Engineer: The target is an FCD domain-containing protein: MMNELSVIPFVIQRLTPAIQAPMRELVQDIRLYAEDPLKADALLMEFHLLMLHSCGNRVMKVFAGVVRTYFKSTKHLIKEKPKEFFEKRADLCEKLLASLKNKELNSAALILTEMIEVKDGQ
The starting minibinder is: SKKEKELKELKEIVEKFYEKLNEIKKLFKKGKVDEEDKEAFKFIIEVGKQIIEELKKGKYDKEQLKMRDEIIDVLNEIKDYLIKQSKN

Structure prediction before any mutation:
Amino acid sequence: MMNELSVIPFVIQRLTPAIQAPMRELVQDIRLYAEDPLKADALLMEFHLLMLHSCGNRVMKVFAGVVRTYFKSTKHLIKEKPKEFFEKRADLCEKLLASLKNKELNSAALILTEMIEVKDGQ
Amino acid sequence: SKKEKELKELKEIVEKFYEKLNEIKKLFKKGKVDEEDKEAFKFIIEVGKQIIEELKKGKYDKEQLKMRDEIIDVLNEIKDYLIKQSKN
């Protein structure tokens, strides 16, 4: 069983309208800056950090700094990614946000798994 | 080389992760691990396992293999600690 599935109920419980608005803005910005890989990747990082902070779990907050370091250290891999890579990532983020808003646990878990596999599987 | 730089950066990240275990220790020194904490530990453990799997798929020269193995060793130590902590 995927451990990512275990975290999603906590995020869903704490995903307020005040958090949803900035997350939607980040998705739009990723699309707007998809031709700028470094900026688009930084926006993608902010989307994930905001989601992690919104879950309200003290252990996850401690490890948010590790996620920031990961994105910083993988910048050299991102420079070569085409516009379509970031557009796909924005689409996944949008679907994730919609699934979380609608409390669709299985859909959210599948989308997170797909995002993780694409990032680490290369 | 590019691959050596990637491994060195990953090693730094993983070692920073290991240092964060001290913060986890402080959080739970006198407190109990609740269900949310257990689920967070499971998530972090799974991410670590996926990193190990990707590292094992790579092709490495002798020096790179040594660094890869060092990273995997630290990831396994983190995993073992979090598994133990999640049973409290």
């Amino acid at each position: 069983m995927m451990n990512e599935l275990s975290v999603i109920p906590f995020v869903i419980q704490r995903l307020t309208p005040a958090i949803q608005a900035p997350m939607r803005e980040l998705v739009q910005d990723i699309r707007l800056y998809a031709e700028d890989p470094l900026k688009a990747d930084a926006l993608l990082m902010e989307f994930h950090l905001l989601m992690l902070h919104s879950c309200g779990n003290r252990v996850m907050k401690v490890f948010a700094g590790v996620v920031r370091t990961y994105f910083k250290s993988t910048k050299h891999l991102i420079k070569e990614k085409p516009k379509e890579f970031f557009e796909k990532r924005a689409d996944l983020c949008e679907k994730l946000l919609a699934s979380l808003k609608n409390k669709e646990l299985n859909s959210a878990a599948l989308i997170l798994t797909e995002m993780i596999e694409v990032k680490d599987g290369q | 080389s590019k691959k050596e730089k990637e491994l060195k950066e990953l090693k730094e990240i993983v070692e920073k992760f290991y240092e964060k275990l001290n913060e986890i220790k402080k959080l739970f020194k006198k407190g109990k691990v609740d269900e949310e904490d257990k689920e967070a530990f499971k998530f972090i453990i799974e991410v670590g396992k996926q990193i190990i799997e990707e590292l094992k798929k790579g092709k490495y020269d002798k020096e790179q293999l040594k660094m890869r193995d060092e990273i995997i060793d630290v990831l396994n130590e983190i995993k073992d600690y979090l598994i133990k902590q999640s049973k409290n």

Analyst: All structures and binding effects here are computed, not measured, and may be mistaken.

Engineer: Could p.Leu27Asp with p.Glu36Met cost the binder some of its grip?

Analyst: No, the predicted grip stays about the same. The starting binder has no reliable pose for comparison. Here, Asp27 makes a backbone hydrogen bond with target Arg58, and Met36 lies against target Phe10, Cys55 and Asn57. The starting sequence remains the template, the running best on which edits are made.

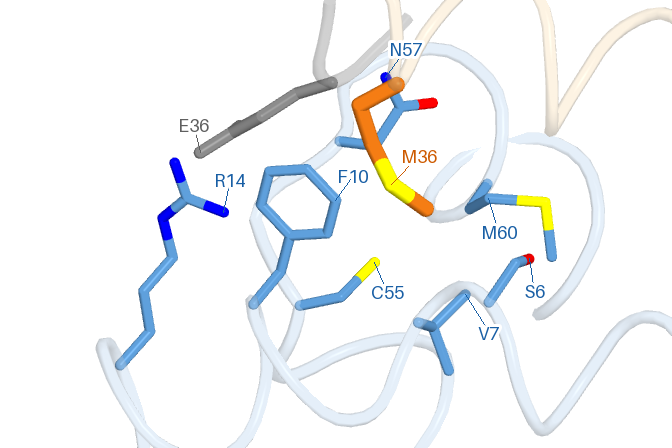
The p.Glu36Met edit, old side chain gray and new orange, with target residues including Phe10, Cys55 and Asn57 in blue. In every panel, a dashed line is a polar contact in that particular model; a bond that most other predictions lack is treated as absent in the text.

Engineer: Tell me whether the p.Ile13Val design gains or loses affinity.

Analyst: It gains predicted affinity. The binder now has a defined pose, with Val13 on helix 1 against target Thr69 and Ser73. Valine is one carbon smaller than isoleucine, which may let the helices sit closer. This becomes the template.

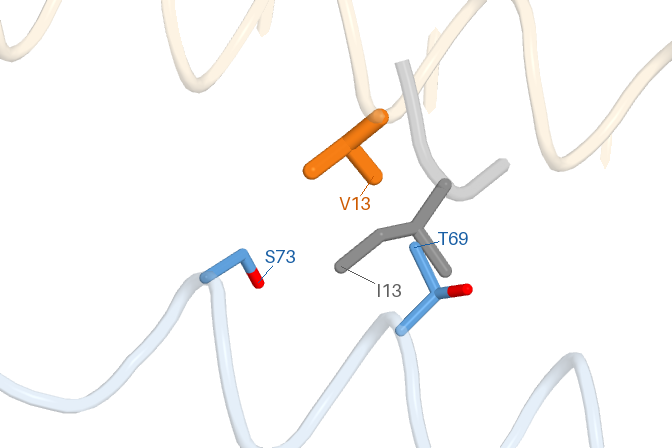
The p.Ile13Val edit by target Thr69 and Ser73, with the old binder laid onto the new pose.

Engineer: Is binding worse or better with p.Lys20Arg and p.Lys57Arg?

Analyst: Worse, by prediction. Lys20 on helix 1 lies across target Val62, Gly65 and Val66. Arg20 loses Val66, and binder Glu23 leaves Val62, although Val13 picks up target Tyr70. Position 57 has no lasting contact either way. Arginine's broad tip may fit the valine patch poorly, but neither edit is isolated.

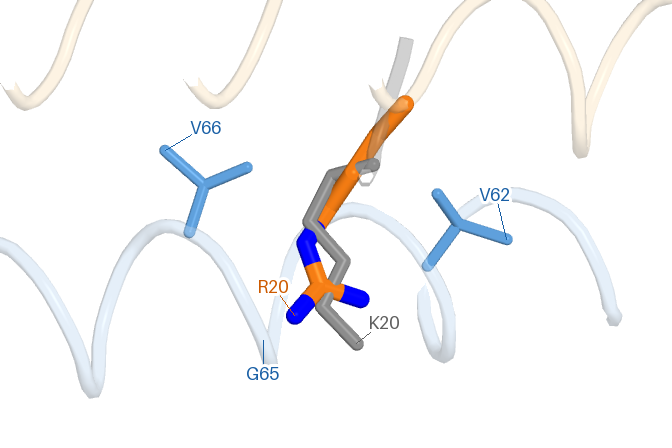
The p.Lys20Arg edit with target Val62, Gly65 and Val66.

Engineer: Do p.Phe28Asp and p.Asp37Glu impair binding?

Analyst: Yes, predicted binding is severely impaired, and no dependable pose remains. In the template, Phe28 on helix 1 covers target Val59, while Asp37 on helix 2 hydrogen-bonds to target Asn57 and forms a salt bridge with Arg58. Putting charge beside a valine or lengthening the acid could each be responsible.

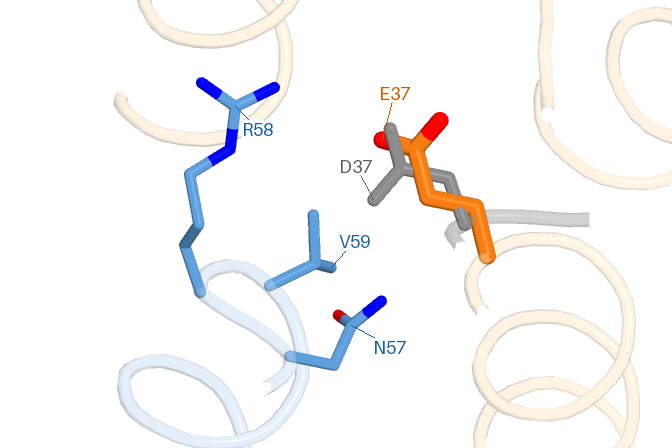
The p.Asp37Glu edit with target Asn57, Arg58 and Val59.

Engineer: Could p.Asp37Glu with p.Lys42Arg loosen the grip?

Analyst: Yes, the modelled grip loosens greatly, and the binder cannot be placed reliably. Lys42 only grazes target Ser6, so suspicion falls on Glu37, whose extra carbon may misalign the acid with target Asn57 and Arg58. That remains an inference from paired edits.

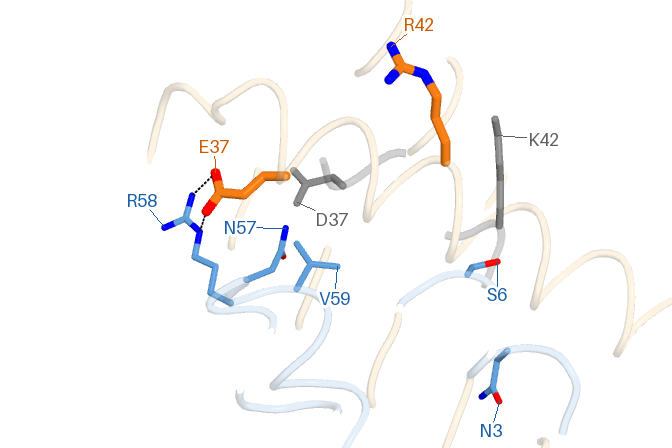
The p.Asp37Glu and p.Lys42Arg edits with target Ser6, Asn57 and Arg58.

Engineer: Tell me whether affinity rises or falls with p.Leu27Arg and p.Glu39Thr.

Analyst: Predicted affinity falls. Leu27 rests on target Arg58 and Val59, whereas Arg27 holds neither, perhaps repelled by the target's arginine. Glu39 touches target Phe10 and makes a backbone hydrogen bond with Ser6; Thr39 merely touches that serine. The pose also shifts, rearranging helix 1's contacts, so the blame is hard to divide.

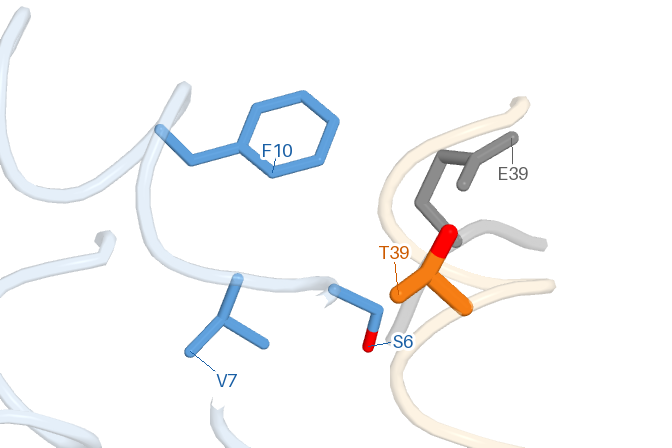
The p.Glu39Thr edit with target Ser6, Val7 and Phe10.

Engineer: Is binding worse or better with p.Phe43Glu and p.Gln50Lys?

Analyst: Far worse in the prediction, with no trustworthy pose. On helix 2, Phe43 sits among target Val7, Leu52, Met60 and Phe63, beside Glu4, and Gln50 touches target Ile116. Burying an acid in that largely hydrophobic pocket is probably costly, though this design cannot separate the edits.

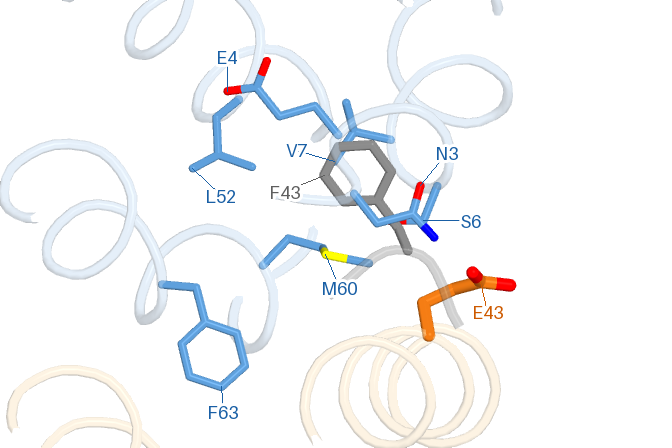
The p.Phe43Glu edit with target Val7, Leu52, Met60 and Phe63.

Engineer: Does p.Asp37Asn impair binding?

Analyst: Yes, computed binding suffers heavily and the pose becomes uncertain. Asparagine matches aspartate's size and can still hydrogen-bond, but cannot form the salt bridge with target Arg58. Taken with the glutamate designs, this suggests that binder position 37 needs both a negative charge and a short reach.

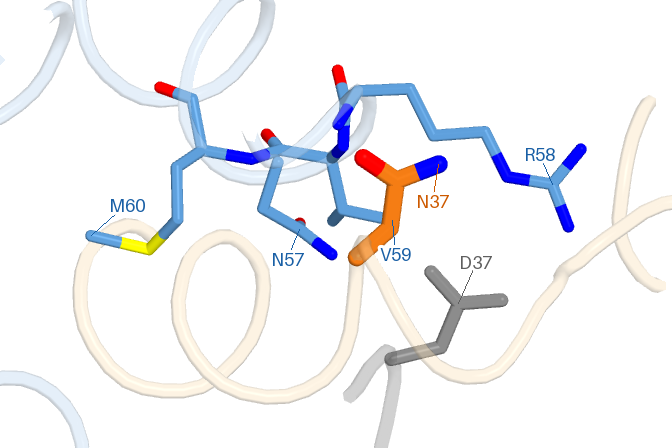
The p.Asp37Asn edit laid onto the template's pose, with target Asn57, Arg58 and Val59.

Engineer: Could p.Glu36Lys cost the binder some grip?

Analyst: Yes, the grip is expected to loosen. Glu36 on helix 2 forms a salt bridge with target Arg14 and touches Phe10 and Asn57. Lys36 keeps the Phe10 contact but brings a positive charge near Arg14, probably turning attraction into repulsion.

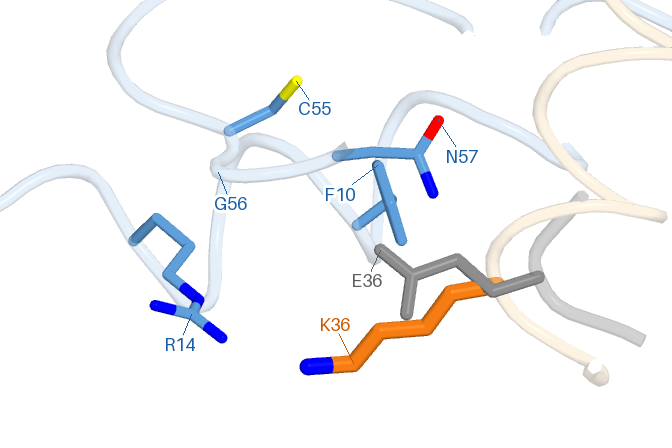
The p.Glu36Lys edit with target Phe10, Arg14 and Asn57.

Engineer: Tell me whether the design with p.Glu39Asp and p.Ile44Tyr gains or loses affinity.

Analyst: It loses a great deal of predicted affinity, along with any credible pose. Ile44 nestles against target Val59, Met60 and Phe63, where tyrosine may be too large and polar. Shortening Glu39 could also weaken its contact with target Phe10.

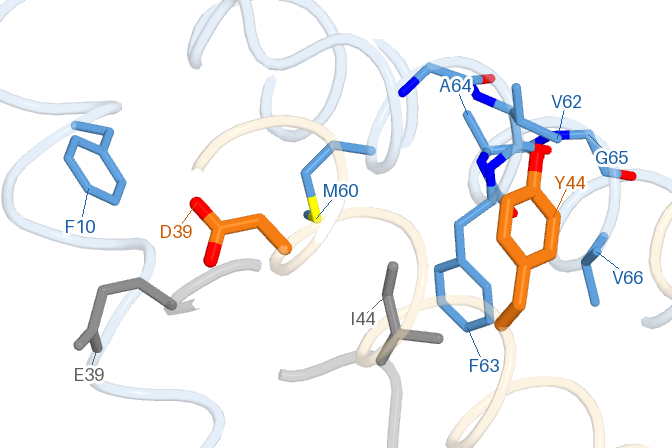
The p.Ile44Tyr and p.Glu39Asp edits laid onto the template's pose, with target Phe10, Met60 and Phe63.

Engineer: Is binding worse or better with p.Phe43Glu alone?

Analyst: Far worse, as modelled, and again without a settled pose. This edit is therefore damaging enough without p.Gln50Lys, presumably because a charged side chain cannot replace the ring against target Met60 and its hydrophobic neighbours.

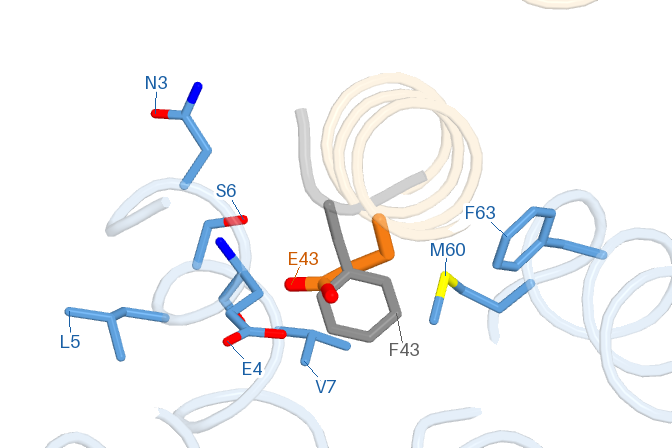
The p.Phe43Glu edit laid onto the template's pose, with target Val7, Met60 and Phe63.

Engineer: Does p.Phe17Lys impair binding?

Analyst: Yes, predicted binding drops sharply, leaving the binder's placement unresolved. Phe17 on helix 1 covers target Val66 and Thr69. A flexible, charged lysine probably cannot supply the same broad nonpolar face.

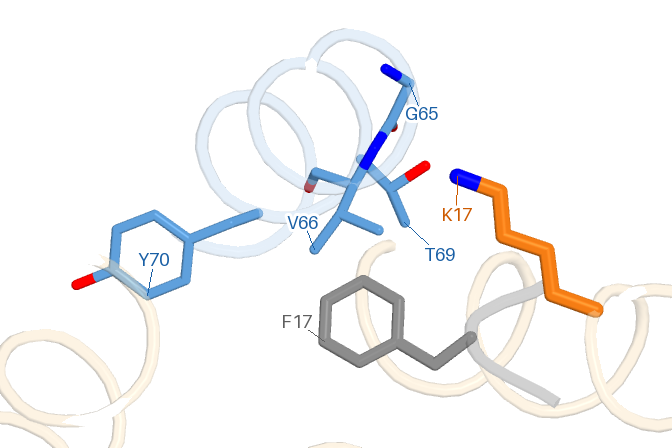
The p.Phe17Lys edit laid onto the template's pose, with target Val66, Thr69 and Tyr70.

Engineer: Could p.Ala40Tyr with p.Leu75Val weaken the grip?

Analyst: Yes, the computed grip weakens drastically, and no convincing pose emerges. Ala40 on helix 2 sits directly against target Met60, while Leu75 on helix 3 only brushes target Val66. Crowding by tyrosine seems the likelier cause, although Val75 might disturb the binder's own packing.

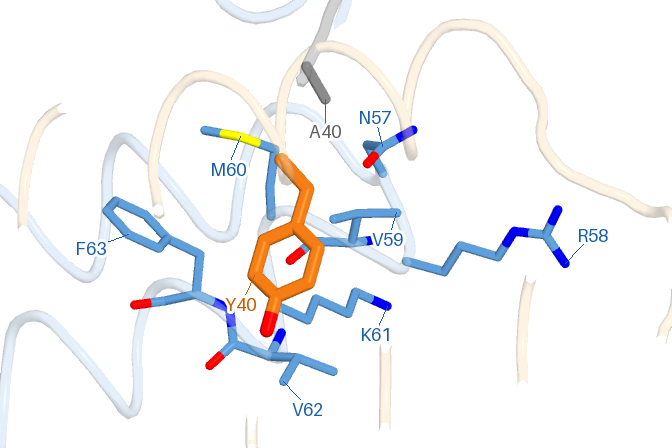
The p.Ala40Tyr edit laid onto the template's pose, with target Val59, Met60 and Phe63.

Engineer: Tell me whether p.Glu54Gln with p.Leu55Val raises or lowers affinity.

Analyst: Neither; predicted affinity is about unchanged. Glu54 skims target Tyr70 and Leu55 leans on it, whereas neither replacement keeps a stable contact. Those contacts apparently contribute little here. The template still carries only p.Ile13Val.

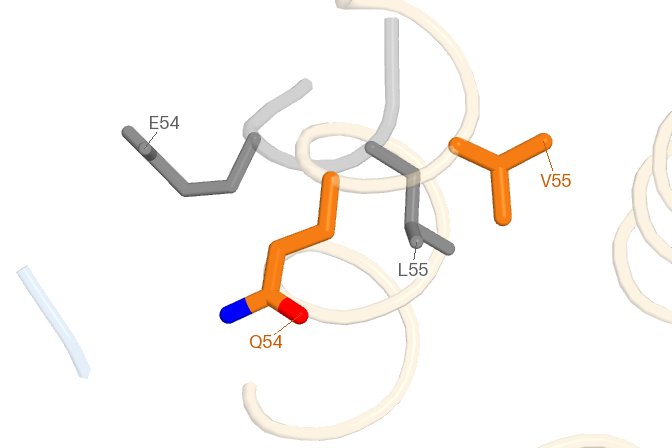
The p.Glu54Gln and p.Leu55Val edits, with the old binder laid onto the new pose and no target residue close enough to draw.

Engineer: Is binding worse or better with p.Phe28Val?

Analyst: Much worse, by prediction, with no reliable pose. Valine is hydrophobic too, but probably too short to reach target Val59 as the ring does. Loss of that reach would also fit the design containing Asp28.

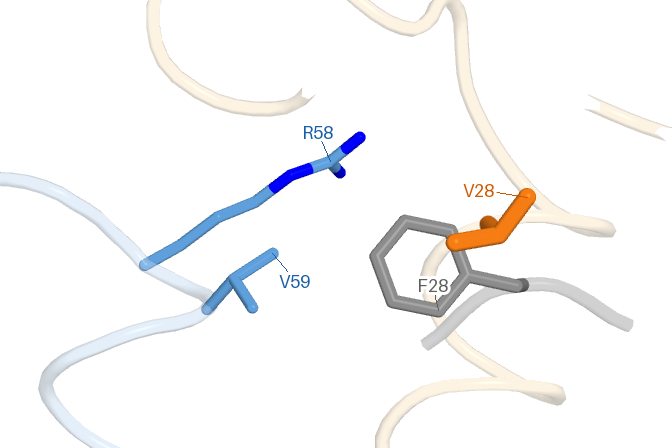
The p.Phe28Val edit with target Arg58 and Val59.

Engineer: Do p.Lys16Glu and p.Gln50Lys impair binding?

Analyst: No, they improve predicted binding. Lys16 simply touches target Thr69; Glu16 hydrogen-bonds to it and forms a salt bridge with target Lys72. Lys50 keeps glutamine's contact with target Ile116 and adds a salt bridge with Glu117. Matching these charges seems to outweigh lost contacts with target Val62 and Asn57, though neither edit can take sole credit. Both enter the template.

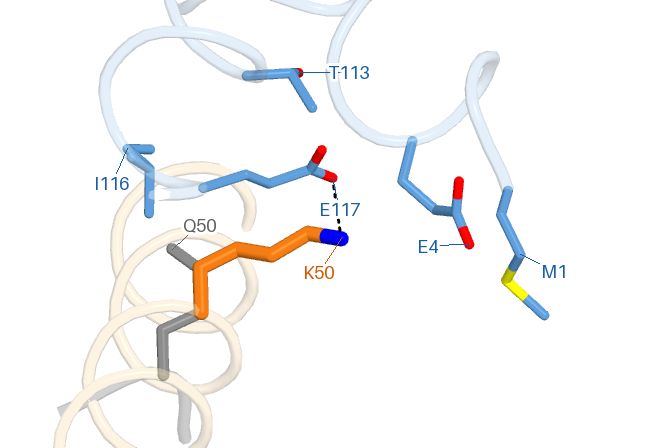
The p.Gln50Lys edit with target Thr113, Ile116 and Glu117.

Engineer: Could p.Gly48Ile with p.Leu55Phe cost the binder some grip?

Analyst: No, the modelled grip tightens. Gly48 has no lasting contact, while Ile48 just reaches target Phe63. Phe55 keeps leucine's contact with target Tyr70 and extends to Ser73. Elsewhere, binder Phe43 gains target Ile8, while binder Phe17 loses Tyr70. The ring may cover more surface, and replacing glycine may steady helix 2; either could explain the gain. Both join the template.

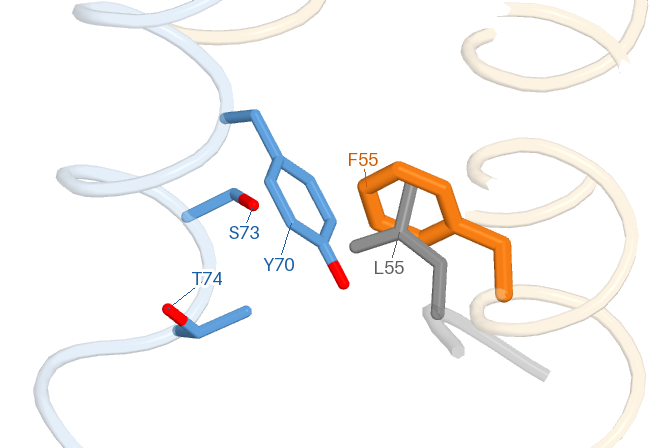
The p.Leu55Phe edit with target Tyr70, Ser73 and Thr74.

Engineer: Tell me whether the p.Ile51Trp design gains or loses affinity.

Analyst: Neither; computed affinity is about the same. Ile51 touches target Tyr70, and Trp51 adds Phe63, Val66 and Val67. However, binder Phe43 loses target Ile8 and binder Ile44 loses target Val59, so gains and losses may cancel. The template keeps Ile51.

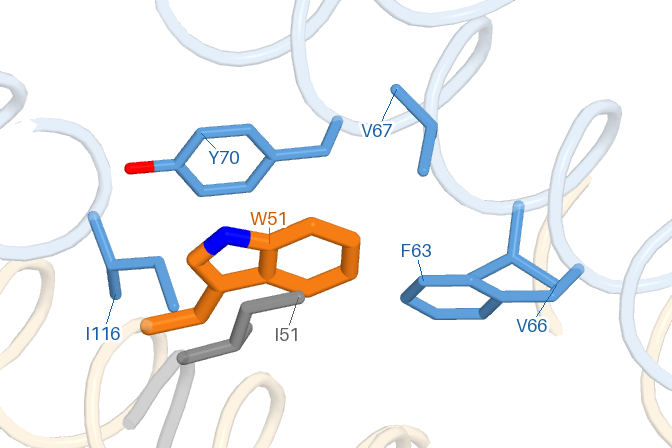
The p.Ile51Trp edit with target Phe63, Val66, Val67 and Tyr70.

Engineer: Which design is best overall?

Analyst: The one carrying p.Ile13Val, p.Lys16Glu, p.Gly48Ile, p.Gln50Lys and p.Leu55Phe. It is predicted to bind far better than the start, with a confidently modelled interface: SKKEKELKELKEVVEEFYEKLNEIKKLFKKGKVDEEDKEAFKFIIEVIKKIIEEFKKGKYDKEQLKMRDEIIDVLNEIKDYLIKQSKN

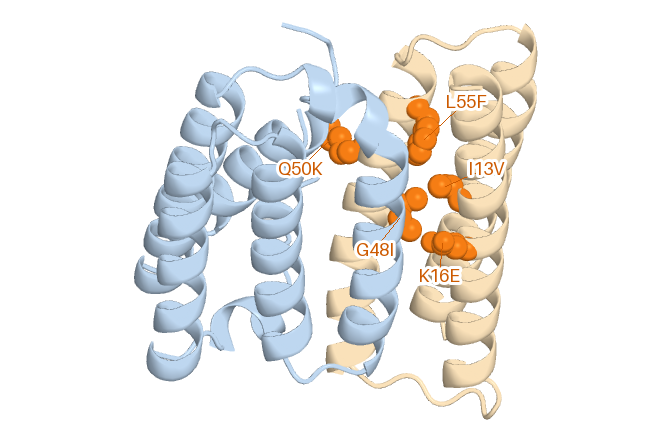
The final complex, target pale blue and binder pale orange, with side chains that differ from the start as orange spheres.

Engineer: What does this target want from a binder?

Analyst: The predictions favor a hydrophobic face built from helices 1 and 2. Binder Phe17 covers target Val66 and Thr69, Phe28 covers target Arg58 and Val59, and Phe43, in the final pose, sits among target Ile8, Pro9, Ile12, Met60 and Leu112. A compact Val13 suits target Thr69 and Ser73. Paired edits also point to a small Ala40 and an aliphatic Ile44 against target Met60, and to Ile48 together with Phe55.

Around that face, they favor complementary charges: binder Asp37 with target Arg58, Glu36 with target Arg14, and Glu16 with target Lys72. Binder Lys50, favored alongside Glu16, ends up against target Thr113 and Ile116 without its earlier salt bridge.

They argue against shrinking or charging the key phenylalanines, neutralizing Asp37 or reversing Glu36's charge, and less directly against lengthening Asp37 or placing tyrosine at binder positions 40 and 44. Extra contact alone, as with Trp51, need not improve predicted binding.